Mutating a nanobody against an Agenet domain-containing protein

The target is an Agenet domain-containing protein from the fabid plants, or possibly one domain of it. Its site combines aromatic and aliphatic side chains, many on strands, with loops rich in acidic residues.

Target sequence: MRFLKNQKVEVCSKEEGFAGSFYEATILNPLYINGNEVFYKVEYKNLLEENETEPLVENVPQNEIRPLPPPLSNESGFSVNELVDVFANDGWWFGRITGKRGSYFSVYFPTTCDHIEYHVSLLRPHQDWVEQKWISYK

Starting nanobody sequence: EVQLQASGGGLVQAGGSLRLSCAASRSLFKNSLLGWYRQAPGKQRELVASIGPFGGTNYPDSVKGRFAISRDNAENTVYLQMNSLKPEDTAVYYCNTKRFGGEPFWGQGTQVTVSS

In silico complex, binder last:
């Protein structure tokens, strides 16, 4: 799949410490490496360069990029064992709900082994991008 | 400007303790994976502790239970508490930061020497 200039995407890093995260970015342009591997220059929405004034820009391999997930309604709320992403550390992090306390949810993060409580406003239903299809678990 | 500086090393007897610290700029510390590594003469640099942006920690078996990493986000500082030190822990210890999408950034090391 090819991404278009100015398309909103998420970067899904495979690097140690960041697995299970999705960081919003915009496609600037494609880069071709050795004819077989495609990279994209992306500009991040919520991450800054070292100078803390300009958006972070980097070259990302195509297999670490997905489209922005379609919005899903959360009118039915969230349940224990539901798969979610939590907005934290300027990005979305995959987790599983383990408990509820009013408007707050306990979330276990399998890629970091953290267990933290978050307000419902920081949650979205988790979706996977597999073979150019969105998979919902809600 | 000092970007990443490890300190707190020294000479200590076996069974003793040391606490290393590493101060970073806010830009290197925020949302970063923080790590302590060591390198003995003639050996490859190896991870001894890491701590993620959420506070989750990871240790190799060689130091698990003896070393503890922590982070102070208000002071942009990462610590390594080393207890029950052994002569084989003798090495230069380095801290690093790794932010999303970035290369690891390394500081200067501090020598730890454990005498028998």
């Amino acid at each position: 799949m090819r991404f278009l200039k100015n398309q909103k995407v998420e970067v899904c890093s495979k690097e140690e410490g960041f697995a299970g995260s999705f960081y919003e970015a915009t496609i600037l342009n494609p880069l071709y490496i050795n004819g077989n591997e495609v990279f994209y220059k992306v500009e991040y929405k919520n991450l800054l360069e070292e100078n803390e004034t300009e958006p972070l820009v980097e070259n990302v391999p195509q297999n670490e990029i997905r489209p922005l997930p379609p919005p899903l309604s959360n009118e039915s709320g969230f349940s224990v064992n539901e798969l979610v992403d939590v907005f934290a550390n300027d990005g979305w992090w995959f987790g599983r709900i383990t408990g509820k306390r009013g408007s707050y949810f306990s979330v276990y993060f399998p890629t970091t082994c953290d267990h933290i409580e978050y307000h419902v406003s920081l949650l979205r239903p988790h979706q996977d991008w597999v073979e150019q299809k969105w998979i919902s678990y809600k | 400007e000092v970007q990443l500086q490890a300190s707190g090393g020294g000479l200590v007897q076996a069974g003793g303790s040391l606490r290393l610290s590493c101060a970073a700029s806010r830009s290197l510390f925020k949302n970063s994976l923080l790590g302590w590594y060591r390198q003995a003469p003639g050996k490859q640099r190896e991870l001894v502790a890491s701590i993620g942006p959420f506070g989750g920690t990871n240790y190799p078996d060689s130091v698990k239970g003896r070393f503890a990493i922590s982070r102070d986000n208000a002071e942009n500082t990462v610590y390594l508490q080393m207890n029950s030190l052994k002569p084989e822990d003798t090495a230069v210890y380095y801290c690093n930061t790794k932010r999303f999408g970035g290369e690891p950034f390394w500081g200067q090391g501090t020598q730890v020497t454990v005498s028998s």

All structures and binding effects here come from computed models rather than measurements. Residues are numbered sequentially along each chain, and each trial is compared with the baseline, the best design so far.

Trial 1 makes L33I+G56S, giving a better predicted binder. In CDR1, Leu33 only grazes the target, whereas Ile33 rests against target Gly17 and Phe18. In CDR2, Ser56 keeps glycine's backbone hydrogen bond to target Asp114 and adds a bond to the backbone of target Thr112. Either mutation could be responsible, and both enter the baseline.

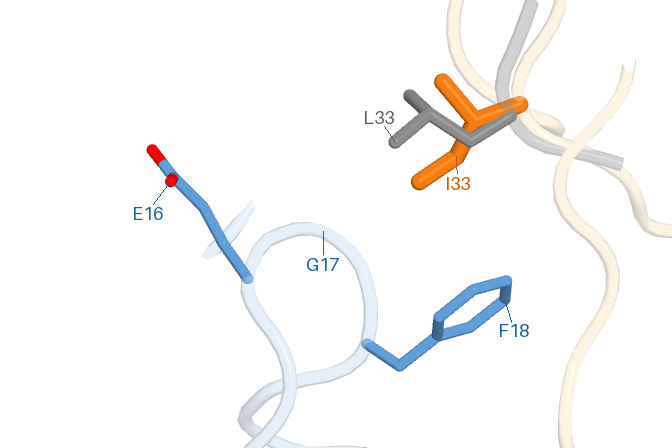
L33I is shown with the old side chain in gray, the new one in orange, and target Glu16, Gly17 and Phe18 in blue. Here and below, any dashes link polar atoms that lie close in one sampled model; the text counts only contacts that most of the models share.

In trial 2, after N31K+F54L, predicted binding is far worse than the baseline's. CDR1 residue 31 leaves target Asn89 and Asp90 for Tyr44, Leu47 and a salt bridge with Glu58. In CDR2, Leu54 retains target Trp93, Phe109 and Asp114 but loses Ala88 and Ile116, suggesting that leucine covers this patch less well than an aromatic ring. Neither mutation is kept.

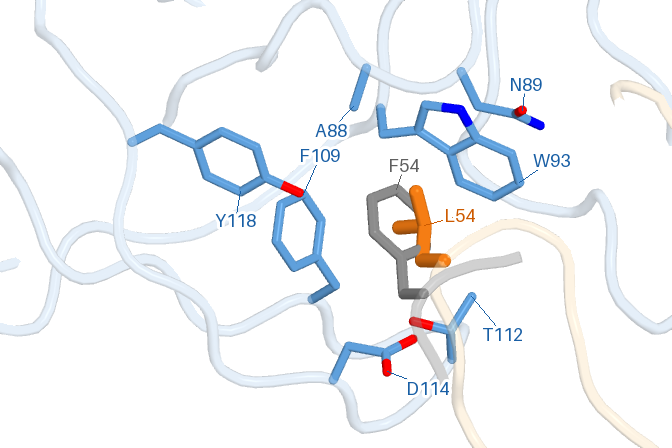
F54L is shown with target Ala88, Trp93, Phe109 and Asp114.

The S56N+G101E variant of trial 3 shows greatly reduced binding in the model. Asn56 gives up serine's bonds to target Thr112 and Asp114, bonding instead to the Glu16 backbone. In CDR3, where Gly101 only skims target Glu58, Glu101 hydrogen-bonds to target Ser13 and Glu58 but approaches Glu64. Repulsion between the acids may contribute, and the baseline stands.

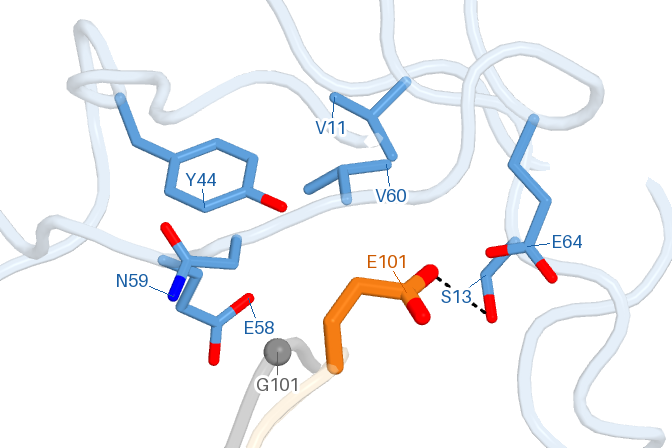
G101E is shown with target Val11, Ser13, Glu58 and Glu64.

Trial 4 evaluates S27T+L28G in CDR1, and the prediction is strongly unfavorable. Ser27 touches and hydrogen-bonds to both Glu50 and Glu52 of the target, while Thr27 holds only Glu52. Gly28 trades leucine's faint contact with target Glu50 for a backbone bond to Glu52. Added branching or flexibility may rearrange the binder's loop, and the pair is discarded.

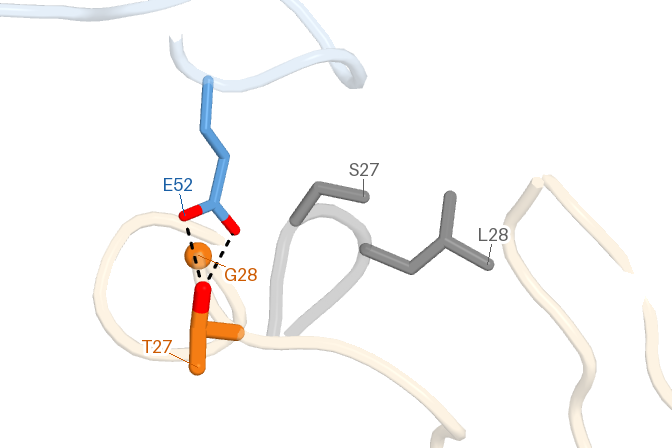
S27T+L28G is shown near target Glu52, with the old binder laid onto the new pose.

In trial 5, K98R+F100Y in CDR3 is expected to leave the nanobody less able to bind. Arg98 keeps the positive charge but loses lysine's salt bridge with target Glu15. Tyr100 preserves phenylalanine's contacts with target Val11, Ser13, Phe18, Tyr23, Tyr44 and Leu47, adding hydrogen bonds to the Val11 and Ser13 backbones. The lost bridge is a plausible cause, though the hydroxyl may also carry a burial cost. Both are dropped.

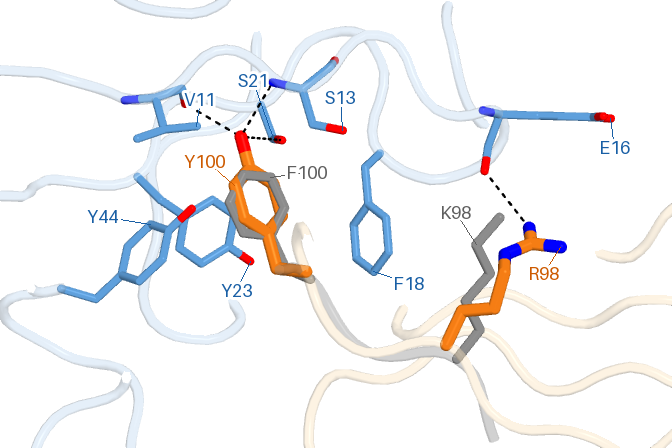
K98R+F100Y is shown with target Val11, Ser13, Glu16, Phe18, Tyr23 and Tyr44.

For trial 6, calculations indicate that K30H+F100I strongly disfavors complex formation. In CDR1, His30 replaces lysine's salt bridge to target Asp90 with a hydrogen bond. Ile100 still meets target Ser13, Phe18 and Tyr23 but no longer reaches Val11, Tyr44 or Leu47, so it probably underfills the pocket. The baseline is retained.

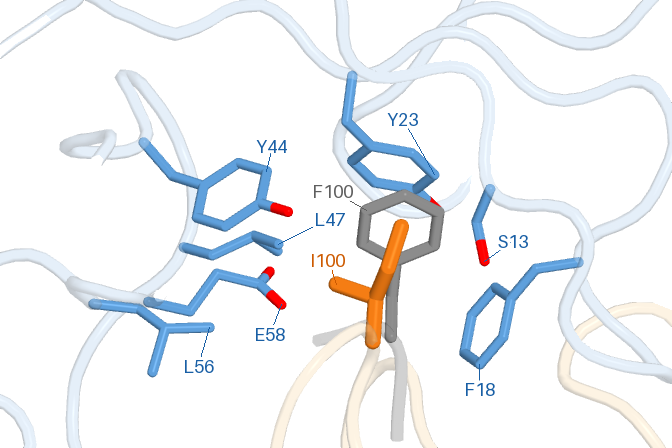
F100I is shown with target Ser13, Phe18, Tyr23, Tyr44 and Leu47.

Trial 7 makes I33V+S56G, giving a much worse predicted binder. Val33 touches target Gly17 and Phe18 as isoleucine does, but Gly56 lacks serine's hydrogen bonds to target Thr112 and Asp114. This points toward the serine, although the smaller valine may also matter. Ile33 and Ser56 stay.

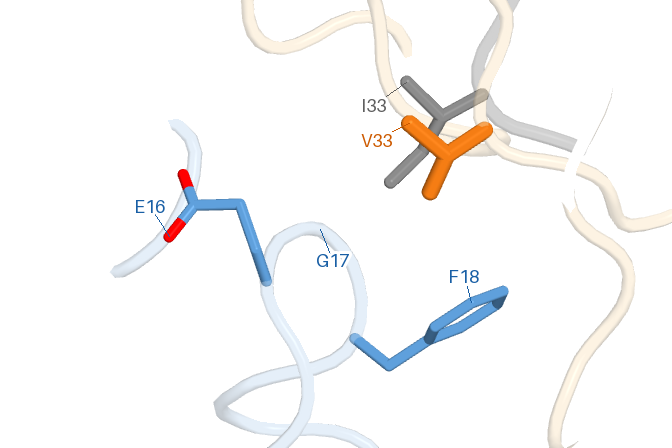
I33V is shown beside target Glu16, Gly17 and Phe18.

In trial 8, after S56L+R99E, predicted binding falls far below the baseline's. The variant cannot be placed reliably on the target, so its contacts are unknown. Leu56 removes a hydroxyl that bonds to target Thr112, and Glu99 replaces a CDR3 arginine bonded to the backbone of target Leu48. Reversing that charge beside an acidic loop is plausibly costly. Neither is adopted.

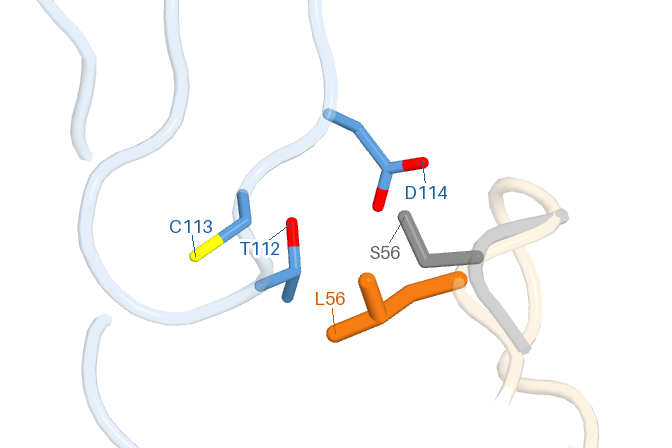
S56L is shown near target Thr112, Cys113 and Asp114, with the variant laid onto the earlier design's pose.

The R99K+G101D variant of trial 9 shows reduced binding in the model. Lys99 loses arginine's bond to target Leu48 and merely brushes Phe18, suggesting that charge alone may not replace the guanidinium group. Asp101 puts a negative charge near target Glu58, where glycine brings none. The baseline is unchanged.

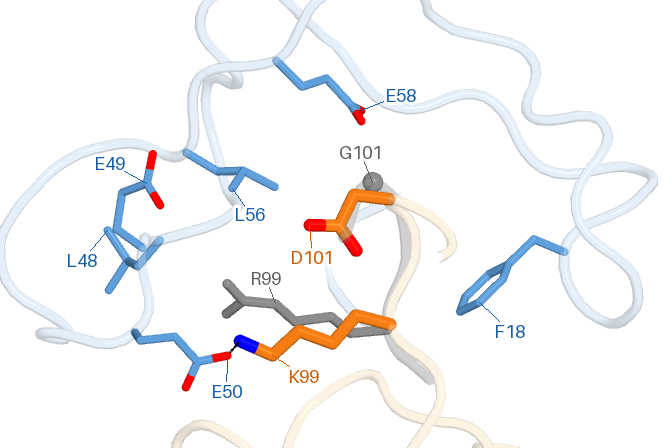
R99K+G101D is shown with target Phe18, Leu48, Glu49 and Glu58.

Trial 10 evaluates P53W+F105S, and the prediction is unfavorable. In CDR2, Trp53 leans on target Asn89, which proline hardly reaches, while the binder's neighboring Phe54 loses target Phe109. In CDR3, Phe105 has no steady contact and Ser105 only grazes target Glu50. These small shifts do not clearly explain the result, and both mutations are set aside.

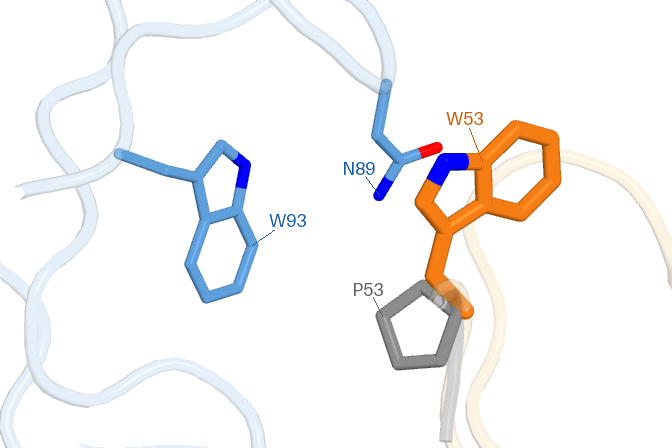
P53W is shown beside target Asn89 and Trp93.

In trial 11, P53K+F100L is expected to leave the nanobody much less able to bind. Lys53 gains a hydrogen bond to the backbone of target Gly17 and lies against Phe18, Asn89 and Trp93. Leu100, however, loses target Val11, Ser13 and Leu47. As with isoleucine, incomplete filling of the pocket is a likely cost, and the pair is rejected.

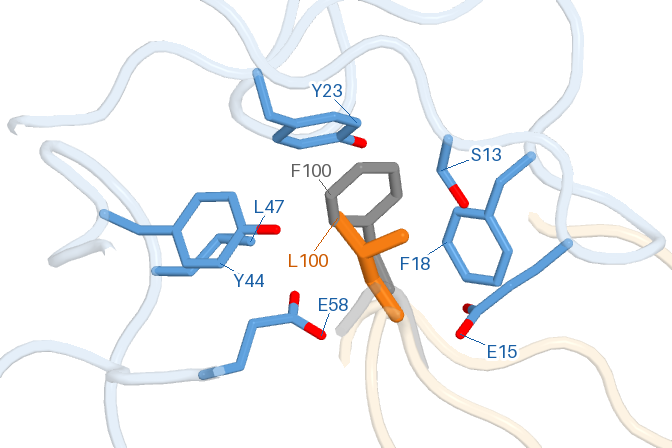
F100L is shown with target Ser13, Phe18, Tyr23, Tyr44 and Leu47.

For trial 12, calculations indicate that N31L+F100L strongly disfavors complex formation. No dependable arrangement of the complex emerges. The binder gives up the Asn31 amide that bonds to target Asp90, along with the Phe100 ring. The outcome fits the earlier aliphatic replacements at position 100 without isolating their effect, and the baseline holds.

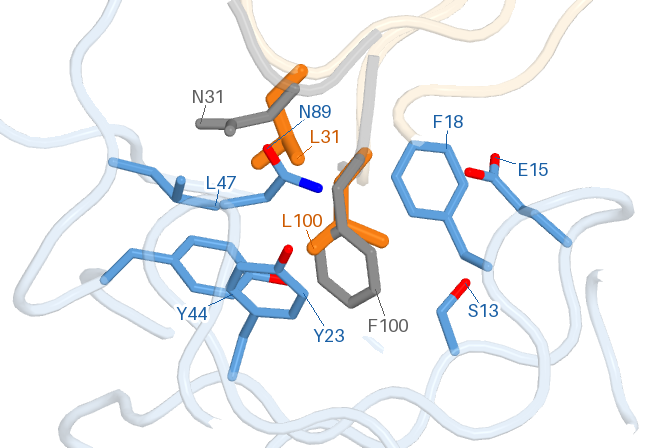
N31L+F100L is shown with target Phe18, Tyr23, Tyr44, Leu47 and Asn89.

Trial 13 makes S32A+G102R, giving a better predicted binder. CDR1 residue 32 has no steady target contact before or after. Gly102 in CDR3 has none either, but Arg102 forms a salt bridge with target Glu49, lies against Leu56 and bonds to the Val57 backbone. The binder's Arg99 also gains a salt bridge with target Glu50. Charge pairing probably helps, though Ala32 could act indirectly. Both join the baseline.

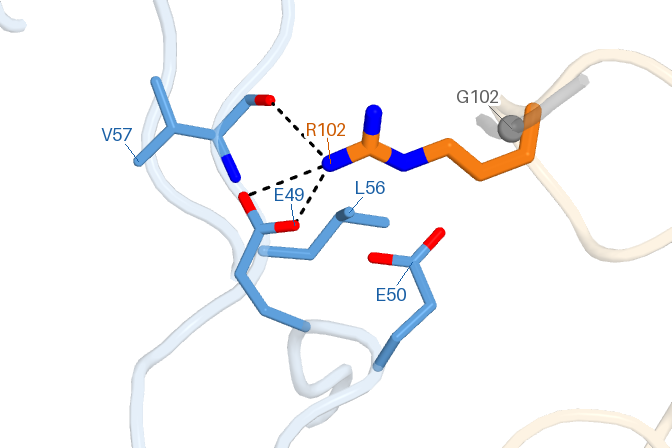
G102R is shown with target Glu49, Glu50, Leu56 and Val57.

In trial 14, after K30M+R102S, predicted binding is worse than that of the new baseline. Met30 loses the salt bridge to target Asp90, while Ser102 loses arginine's contacts and only skims target Glu15. The bridge from binder Arg99 to target Glu50 also disappears. Removing positive charges opposite these acids is the likely cost, so Lys30 and Arg102 remain.

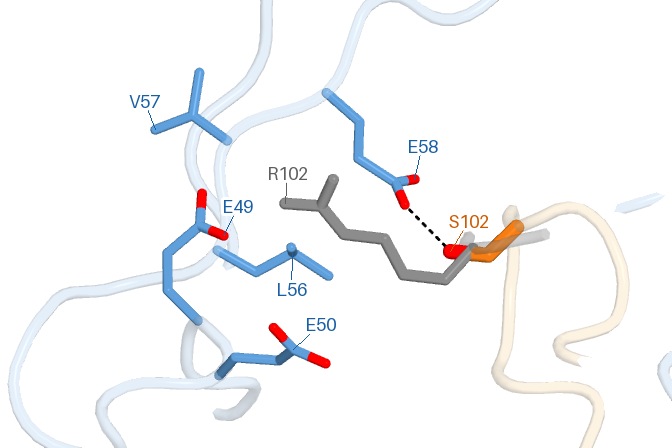
R102S is shown with target Glu49, Glu50, Leu56, Val57 and Glu58.

The N31G+P53Q variant of trial 15 shows improved binding in the model. Gly31 surrenders asparagine's hydrogen bonds to target Asn89 and Asp90. In place of proline's glancing contacts, Gln53 bonds to the backbone of target Gly17 and rests on Trp93. Binder Ser56 gains a bond to target Cys113, and binder Gly101 to target Glu15, suggesting a broader adjustment of fit. Neither mutation can be credited alone, and both are kept.

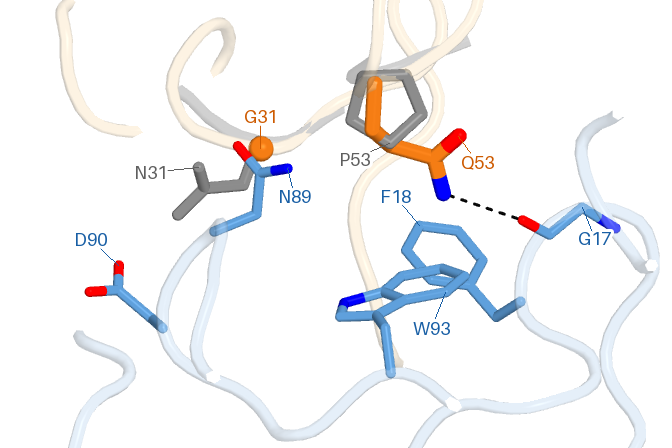
N31G+P53Q is shown with target Gly17, Phe18, Asn89, Asp90 and Trp93.

The best design overall carries N31G+S32A+L33I+P53Q+G56S+G102R. It is predicted to bind far better than the starting nanobody, and its interface is modelled with confidence.

Final sequence: EVQLQASGGGLVQAGGSLRLSCAASRSLFKGAILGWYRQAPGKQRELVASIGQFGSTNYPDSVKGRFAISRDNAENTVYLQMNSLKPEDTAVYYCNTKRFGREPFWGQGTQVTVSS

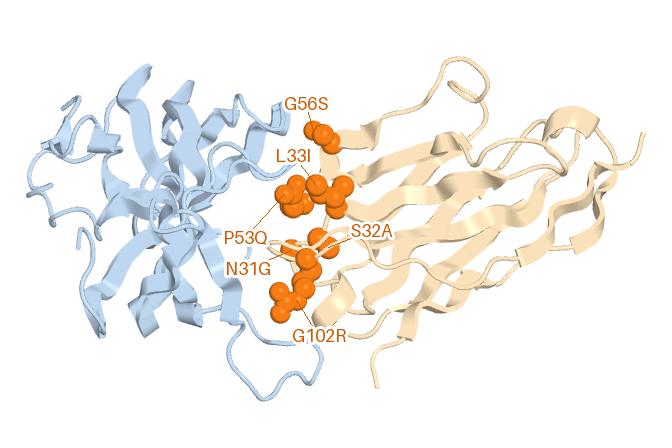
The final complex is shown with the target in pale blue, the binder in pale orange, and side chains that differ from the start as orange spheres.

The predictions favor a binder with aromatic anchors: Phe100 in the pocket around target Phe18, Tyr23 and Tyr44, and Phe54 against target Ala88, Trp93 and Ile116. Around these, they favor Ile33 against target Gly17 and Phe18, a small hydrogen-bonding Ser56 beside target Thr112 to Asp114, and a polar Gln53 in combination with Gly31. They also favor basic side chains facing the acidic loops, with binder Lys30 meeting target Asp90, Lys98 meeting target Glu15, and Arg99 and Arg102 meeting the target's Glu49 and Glu50 region.

The predictions disfavor variants that make either anchor aliphatic, replace binder Ser56, alter its Ser27 and Leu28 together, or put acids at its positions 99 or 101. Even exchanges between lysine and arginine come with lost contacts. Because every trial pairs mutations, these preferences for individual positions remain inferences.